# Substitutions in a minibinder against At5g48510

The target was the Arabidopsis thaliana BTB/POZ domain-containing protein At5g48510.

Target sequence: MATPTNKEHFSGGLAKVLAEKWQVDVMLKAKNSDEGSAISAHKLILASRSEVFKNMFELDEFKTSTKHVETITLSEMKHEELEAFVEFICSDGSMLSANVKQHARSLYLAADKYEILHLRDLCRTELISSLSLLNSLDLLVLAQIPFDKVLNDESFSYIKNNISTIASSDEFKLFVAGNPNLAVEIMKVSLITLTLRCSSCGSNHSLQGMYCCNCCRYGTLRLI

Starting binder: MTKADARRIILAAAADKEPSELVIQSASPDKALASFRDANGRNNAVLILLRGGEPRVFIEEYRRPGDPN

The two are predicted to dock like this:
């Protein structure tokens, strides 16, 4: 077990001063939360993680008095998601906590919005590790806006490996109706992964390799 | 999007807030950042994300202590 790194000591100190509300200069609130649930934060720390927050704090607010701590209502996050977001911002960012992992989908979107690329990357990794029959189509759709090649390809890979179950589901019927172009792409990828077996020697081949190099050129391959 | 596109999008999305002093800080093909002052004198930051066709507009209101809700 390694001793705490200098990074861990630094982030622990930041977490401590935030918990004490020492020198906080901004409050963050979810849109549908009451004012008493606003979360204290430091503009410097937010800006250090997010160019978007930095630019928001540099908008014309320097032309007005800022002698009061303002509350910024952030759209799109629920209170619990906002708590997880601030927790990550004040951490060393090496891993996602269980609380942050619980909200990985929402924080993936927030990370894109606020341009916190490391958070987005960690959330992507968590979403990929959580791929299941229940969420794979949703994660494929999530990967389109903005396009995320890694999440897209991993979601497609999961779907193709489970295509018989997924294609039989009511969820897939609804998905096809709402996402016809993606559905075509799923079919194309699934065809590429079909396995052929040579009836002569038993060798396995992909659909793209339409001959058995061990026994014959073509004509002996059968879908399995 | 252009700054002109961003201005039009924001004026439509925030019409109920009666925006004034609208400034488009930046605009790119898929993003814009802006600010305006609403009818209550509050600053608002606006983010526009344009991905896949439909713009998504996020208006994030700044509120001072004691301001009416």
């Amino acid at each position: 077990m390694a001793t705490p790194t200098n990074k861990e000591h630094f982030s622990g100190g930041l977490a401590k001063v935030l918990a004490e509300k020492w020198q906080v200069d901004v409050m963050l609130k979810a849109k549908n939360s009451d004012e008493g649930s606003a979360i204290s934060a430091h503009k410097l720390i937010l800006a250090s993680r997010s160019e978007v927050f930095k630019n928001m704090f540099e908008l014309d607010e320097f032309k007005t008095s800022t002698k009061h701590v303002e509350t910024i209502t952030l759209s799109e996050m629920k209170h619990e998601e906002l708590e997880a977001f601030v927790e990550f911002i004040c951490s060393d960012g090496s891993m996602l906590s269980a609380n942050v992992k619980q909200h990985a989908r929402s924080l993936y979107l927030a990370a894109d919005k606020y341009e916190i690329l490391h958070l987005r990357d960690l959330c992507r990794t968590e979403l990929i590790s959580s791929l299941s029959l229940l969420n794979s189509l949703d994660l494929l759709v999530l990967a389109q806006i903005p396009f995320d090649k890694v999440l897209n390809d991993e979601s497609f890979s999961y779907i193709k490996n489970n295509i018989s179950t997924i294609a039989s589901s009511d969820e897939f019927k609804l998905f096809v109706a709402g996402n016809p172009n993606l559905a075509v792409e799923i079919m194309k990828v699934s065809l590429i992964t079909l396995t052929l077996r040579c009836s002569s020697c038993g060798s396995n081949h992909s659909l793209q390799g339409m001959y058995c190099c061990n026994c014959c050129r073509y004509g002996t391959l059968r879908l399995i | 999007m252009t700054k002109a596109d961003a201005r039009r999008i924001i004026l439509a999305a925030a019409a109920d807030k009666e925006p004034s002093e609208l400034v488009i800080q930046s605009a790119s093909p898929d993003k814009a950042l802006a600010s305006f002052r609403d009818a209550n004198g509050r600053n608002n930051a606006v983010l526009i994300l344009l991905r896949g066709g439909e713009p998504r507009v996020f208006i994030e209101e700044y509120r001072r202590p004691g301001d009416p809700n």

Nothing was measured in a lab: every structure was computed, and every effect was judged from the predicted interface.

## Round 1: R51W and E60H

With R51W and E60H, predicted affinity increased, and this design became the reference. On strand 3, Arg51 had paired with target Asp112, whereas Trp51 lay against target Glu51, Asn55 and Glu115. On strand 4, His60 gave up a salt bridge to target Lys113, kept the hydrogen bond to Tyr114 and reached Met56, Ile72 and the Thr73 backbone. Added packing may have helped, but the pose also shifted, and neither substitution was tested alone.

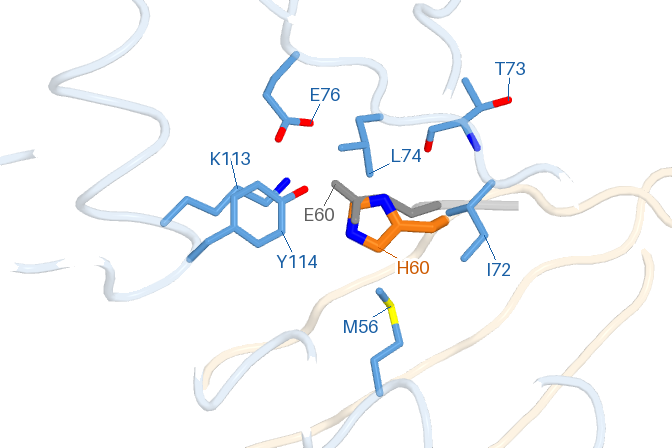
E60H near target Met56, Ile72, Lys113 and Tyr114, with the old side chain gray, the new one orange and target residues blue. Each close-up shows one of several predicted models, with close polar atoms joined by dashes; the text goes by what most predictions agree on, which may be fewer bonds.

## Round 2: Q25Y and L47Y

Q25Y with L47Y gave a far poorer predicted binder. Gln25, on strand 1, had hydrogen-bonded to the backbone of target Glu58 and Asp60, while Leu47, on strand 3, rested on target Val52, Asn55 and Met56. The tyrosines may have been too bulky, but the binder could not be placed reliably.

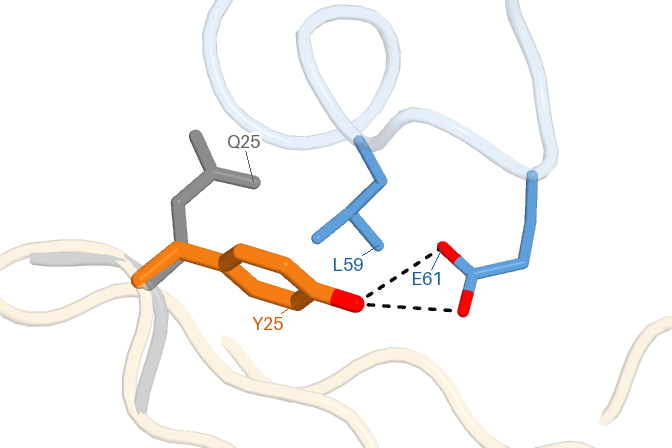
Q25Y near target Leu59 and Glu61, with the old binder overlaid on the new pose.

## Round 3: Y62F and R63K

Y62F and R63K were predicted to be tolerated, without displacing the reference. Both preserved the chemistry of strand 4: the ring still met target Phe62 and Ile72, and the lysine kept the salt bridge to target Glu35 and backbone pairing with Thr71. The binder moved, and its Gln25 lost its hydrogen bonds at no evident net cost.

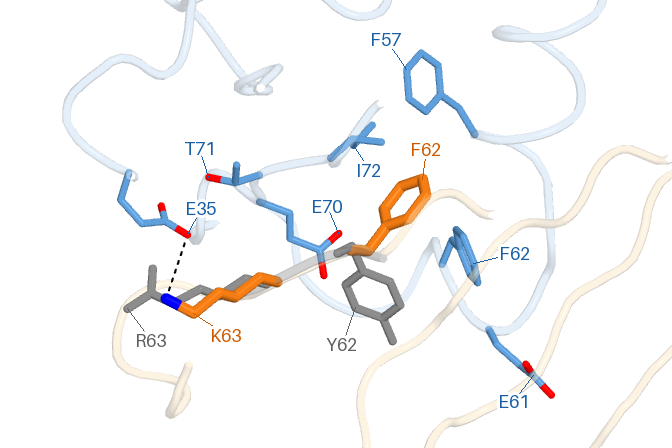
Y62F and R63K with target Glu35, Phe62, Thr71 and Ile72.

## Round 4: R56N and P65T

After R56N and P65T, predicted affinity decreased slightly. Asn56 lost the arginine's links to target Glu115 and the Lys113 backbone. In the binder's loop, Thr65 exchanged packing against target His68 for hydrogen bonding to the Val69 backbone, perhaps too little to offset the missing charge pair.

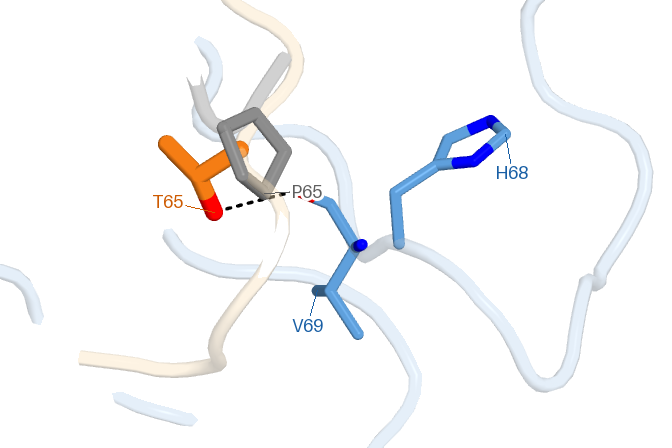
P65T beside target His68 and Val69.

## Round 5: Q25D and S35N

Together, Q25D and S35N were predicted to be damaging. Asn35, on strand 2, kept the serine's hydrogen bond to target Glu61. Asp25 lost the glutamine's hydrogen bonds and brought negative charge close to target Asp60 and Glu61, making repulsion a plausible cause.

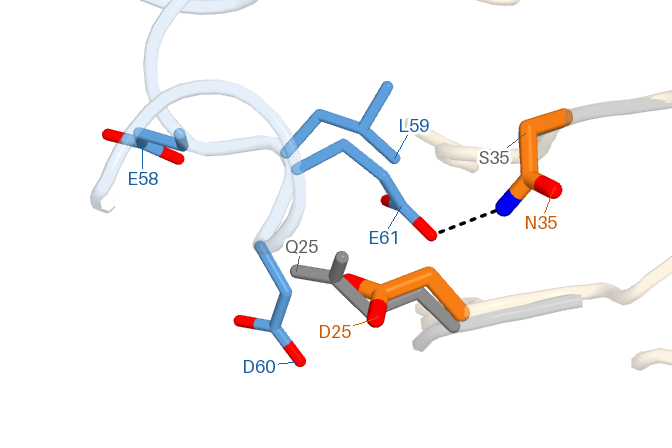
Q25D and S35N with target Glu58, Leu59, Asp60 and Glu61.

## Round 6: F58W and H60E

F58W and H60E produced a slightly better predicted binder, which became the reference. Trp58, on strand 4, retained packing against target Val52 and Lys113, extended to Glu115 and hydrogen-bonded to the Lys113 backbone, which a phenylalanine ring cannot do. The restored Glu60 regained its salt bridge to target Lys113 but sat near the like-charged Glu76, possibly limiting the gain.

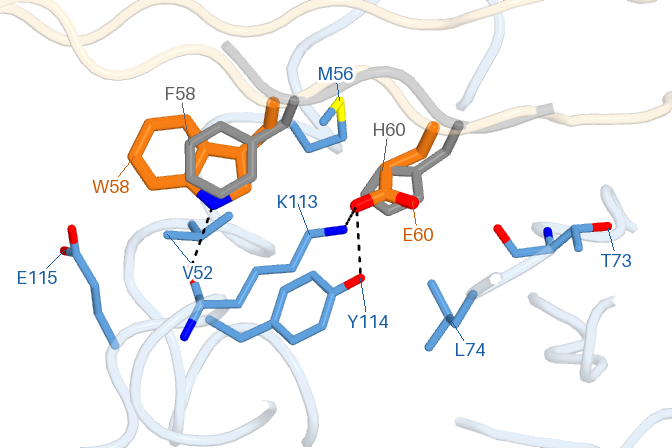
F58W and H60E with target Val52, Lys113, Tyr114 and Glu115.

## Round 7: Q25Y and K31N

Combining Q25Y with K31N decreased predicted affinity sharply. Lys31, on strand 2, had hydrogen-bonded to target Asn55 and paired with Glu58. Replacing it along with Gln25 may have stripped away the polar contacts around target Glu58, though the resulting pose was too uncertain to interpret.

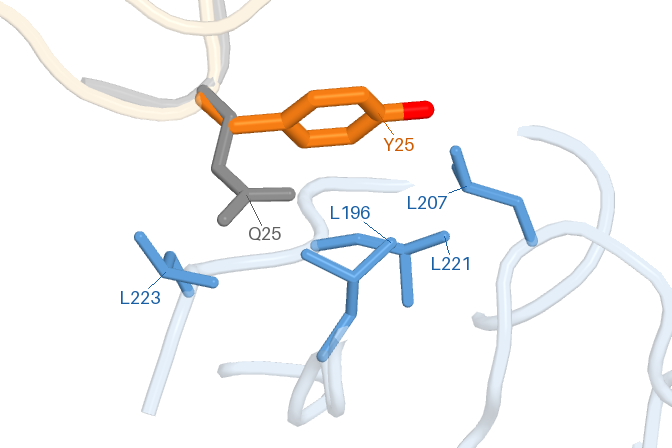
Q25Y near target Leu196, Leu207, Leu221 and Leu223, with the old binder superposed on the new pose.

## Round 8: A45F and R64N

A45F and R64N were predicted to be very damaging. On strand 3, Ala45 had touched target Phe62; the larger Phe45 met Met56 and Leu59 instead. In the loop, Asn64 only grazed target Glu70, where the arginine had packed. The pose moved and binder Gln25 lost its hydrogen bonds, so the rigid ring may have pushed the sheet out of position.

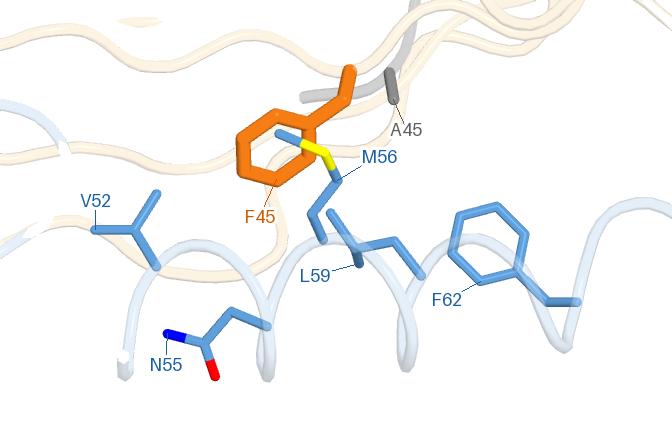
A45F among target Met56, Leu59 and Phe62.

## Round 9: Q25M and W58E

The design carrying Q25M and W58E was a much poorer predicted binder. No dependable pose emerged. Methionine lacks glutamine's hydrogen-bonding amide, and glutamate replaced a broad ring with an acid where target Glu115 had been close, so either could have contributed.

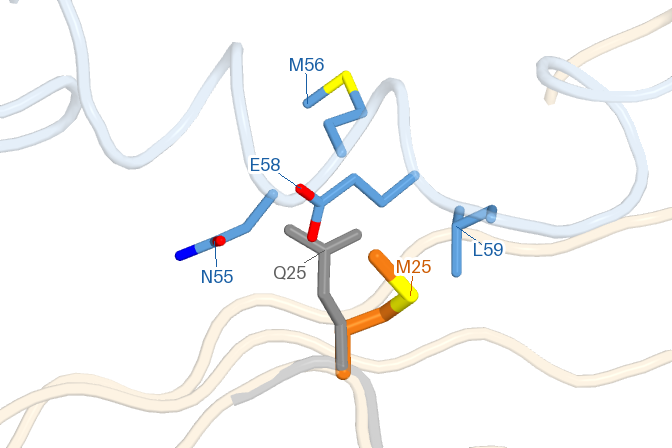
Q25M near target Asn55, Met56, Glu58 and Leu59, with the old binder overlaid on the new pose.

## Round 10: Q25Y and E61S

Predicted affinity decreased greatly with Q25Y and E61S. Binder Ser61 preserved the main-chain pairing with target Thr73. Tyr25 packed against target Leu59 and hydrogen-bonded to target Glu61, but no longer held the Glu58 and Asp60 backbone. Every design containing Tyr25 had fared badly, which cast suspicion on it without isolating it.

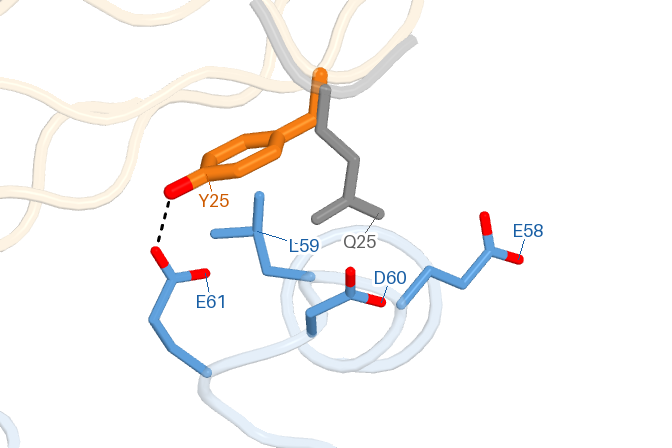
Q25Y with target Glu58, Leu59, Asp60 and Glu61.

## Round 11: L47R and E61Q

L47R and E61Q made a poorer predicted binder. Gln61 still paired with the target's Thr73 backbone. Arg47 gained a hydrogen bond to target Asn55 and a salt bridge to Glu115 but left Met56, while binder Ala45 came away from target Phe62. A charge on this partly hydrophobic patch may have cost more than the new bonds returned.

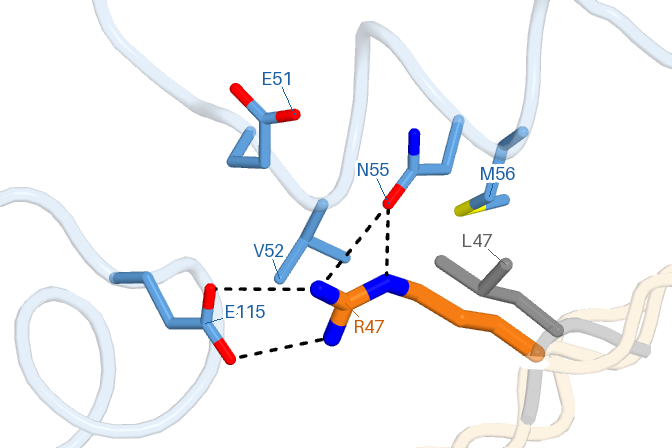
L47R with target Val52, Asn55, Met56 and Glu115.

## Round 12: L47A and R63H

L47A and R63H left predicted affinity about unchanged, and the reference stood. His63 maintained the backbone pairing with target Thr71. Ala47 scarcely reached target Met56, but binder Ala45, Leu49 and Trp51 picked up contacts with target Met56, Asn55 and Val52, respectively, perhaps compensating for the leucine.

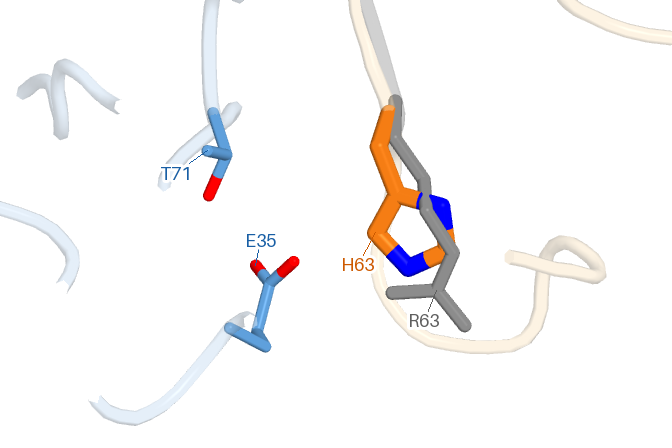
R63H with target Glu35 and Thr71.

## Round 13: W51R and E54R

W51R and E54R were predicted to be advantageous, and both entered the reference. Trp51 by then had no stable target contact, whereas the restored Arg51 formed a salt bridge with target Glu115. Neither glutamate nor arginine at position 54, on strand 4, touched the target consistently. Added positive charge may have suited this acidic surface, but the contacts showed no role for Arg54.

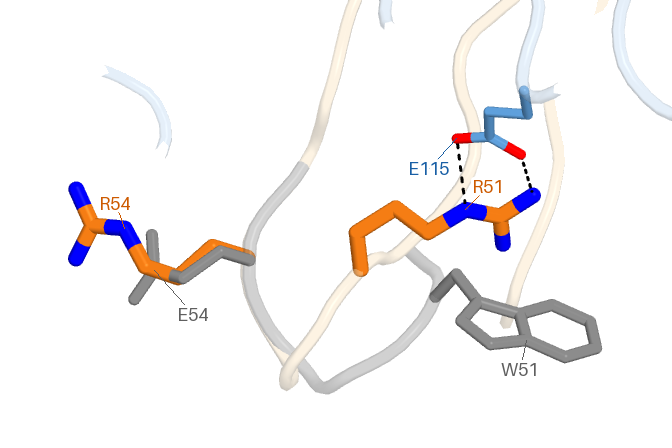
W51R and E54R with target Glu115.

## Round 14: A34I and R51Q

With A34I and R51Q, predicted affinity held roughly level, and neither was kept. Position 34, on strand 2, only brushed target Leu59 before and after. Gln51 replaced the salt bridge to target Glu115 with a hydrogen bond, suggesting that a charge there was not essential.

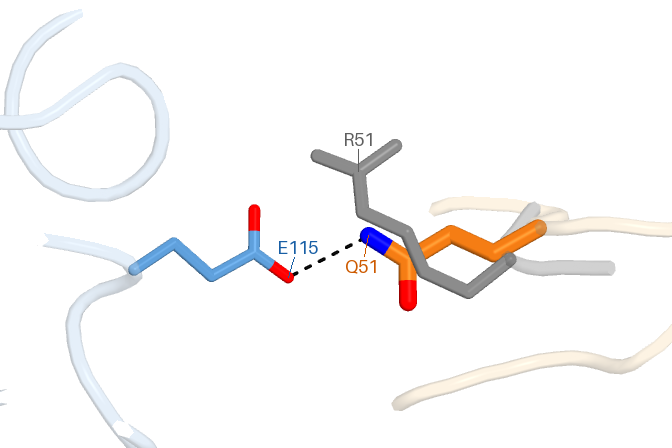
R51Q beside target Glu115.

## Round 15: A45I and W58N

The A45I and W58N pair was predicted to be tolerated but was not carried forward. Asn58 retained only packing against target Lys113, while Ile45 added target Met56 and Leu59 and, unlike the earlier phenylalanine, stayed on Phe62. A gain at one site may have balanced a loss at the other.

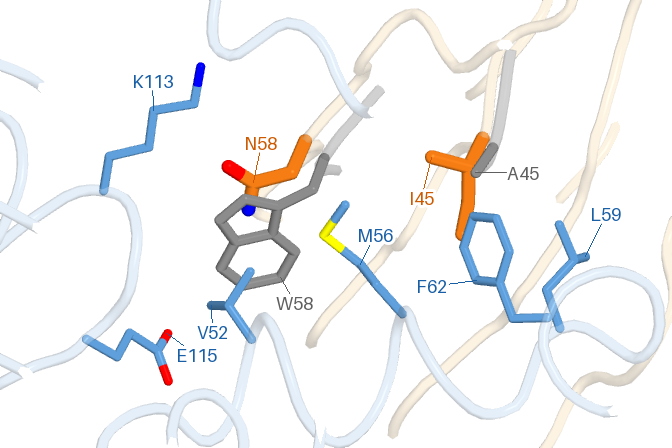
A45I and W58N with target Met56, Leu59, Phe62 and Lys113.

## Round 16: R51D and Y62W

R51D and Y62W yielded a comparable predicted binder, leaving the reference in place. Asp51 lost contact with target Glu115, and binder Arg56 parted from target Asp112. Trp62 kept the tyrosine's packing against target Glu61, Phe62 and Ile72 and added Glu70, possibly offsetting those losses.

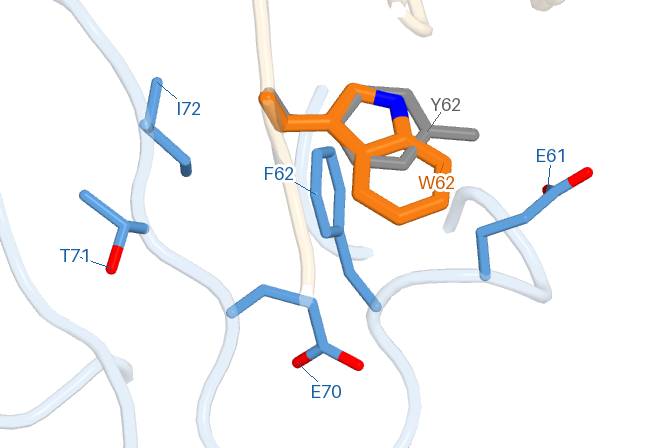
Y62W with target Glu61, Phe62, Glu70 and Ile72.

## The final design and what the predictions favor

The best design came from round 13 and was a far better predicted binder than the start. Because positions 51 and 60 had reverted, it differed only by E54R and F58W.

Final binder: MTKADARRIILAAAADKEPSELVIQSASPDKALASFRDANGRNNAVLILLRGGRPRVWIEEYRRPGDPN

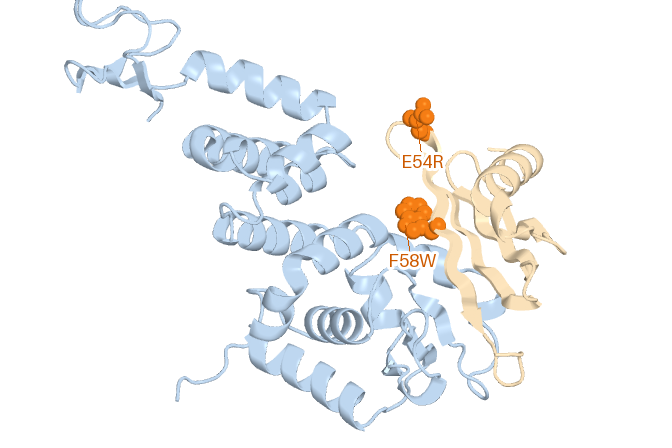
The final complex, with the target pale blue, the binder pale orange and the side chains changed by E54R and F58W as orange spheres.

The predictions favored a binder whose strand 4 paired with target Thr71 and Thr73 through the backbone of positions 63 and 61. Along that strand, any of the tested aromatics at 62 covered target Phe62 and Ile72, while Arg56, Trp58 and Glu60 engaged the target from Asp112 to Glu115. Trp58 was replaceable when Ile45 accompanied the change, and position 51 accepted varied side chains.

Elsewhere on the binder, the favored pattern was Gln25 against the target's Glu58 and Asp60 backbone, Lys31 beside target Glu58, and small or aliphatic residues at 45 and 47. Although substitutions always came in pairs, the predictions argued against tyrosine, methionine or aspartate at 25, aromatic rings at 45 or 47, arginine at 47 and an acid at 58.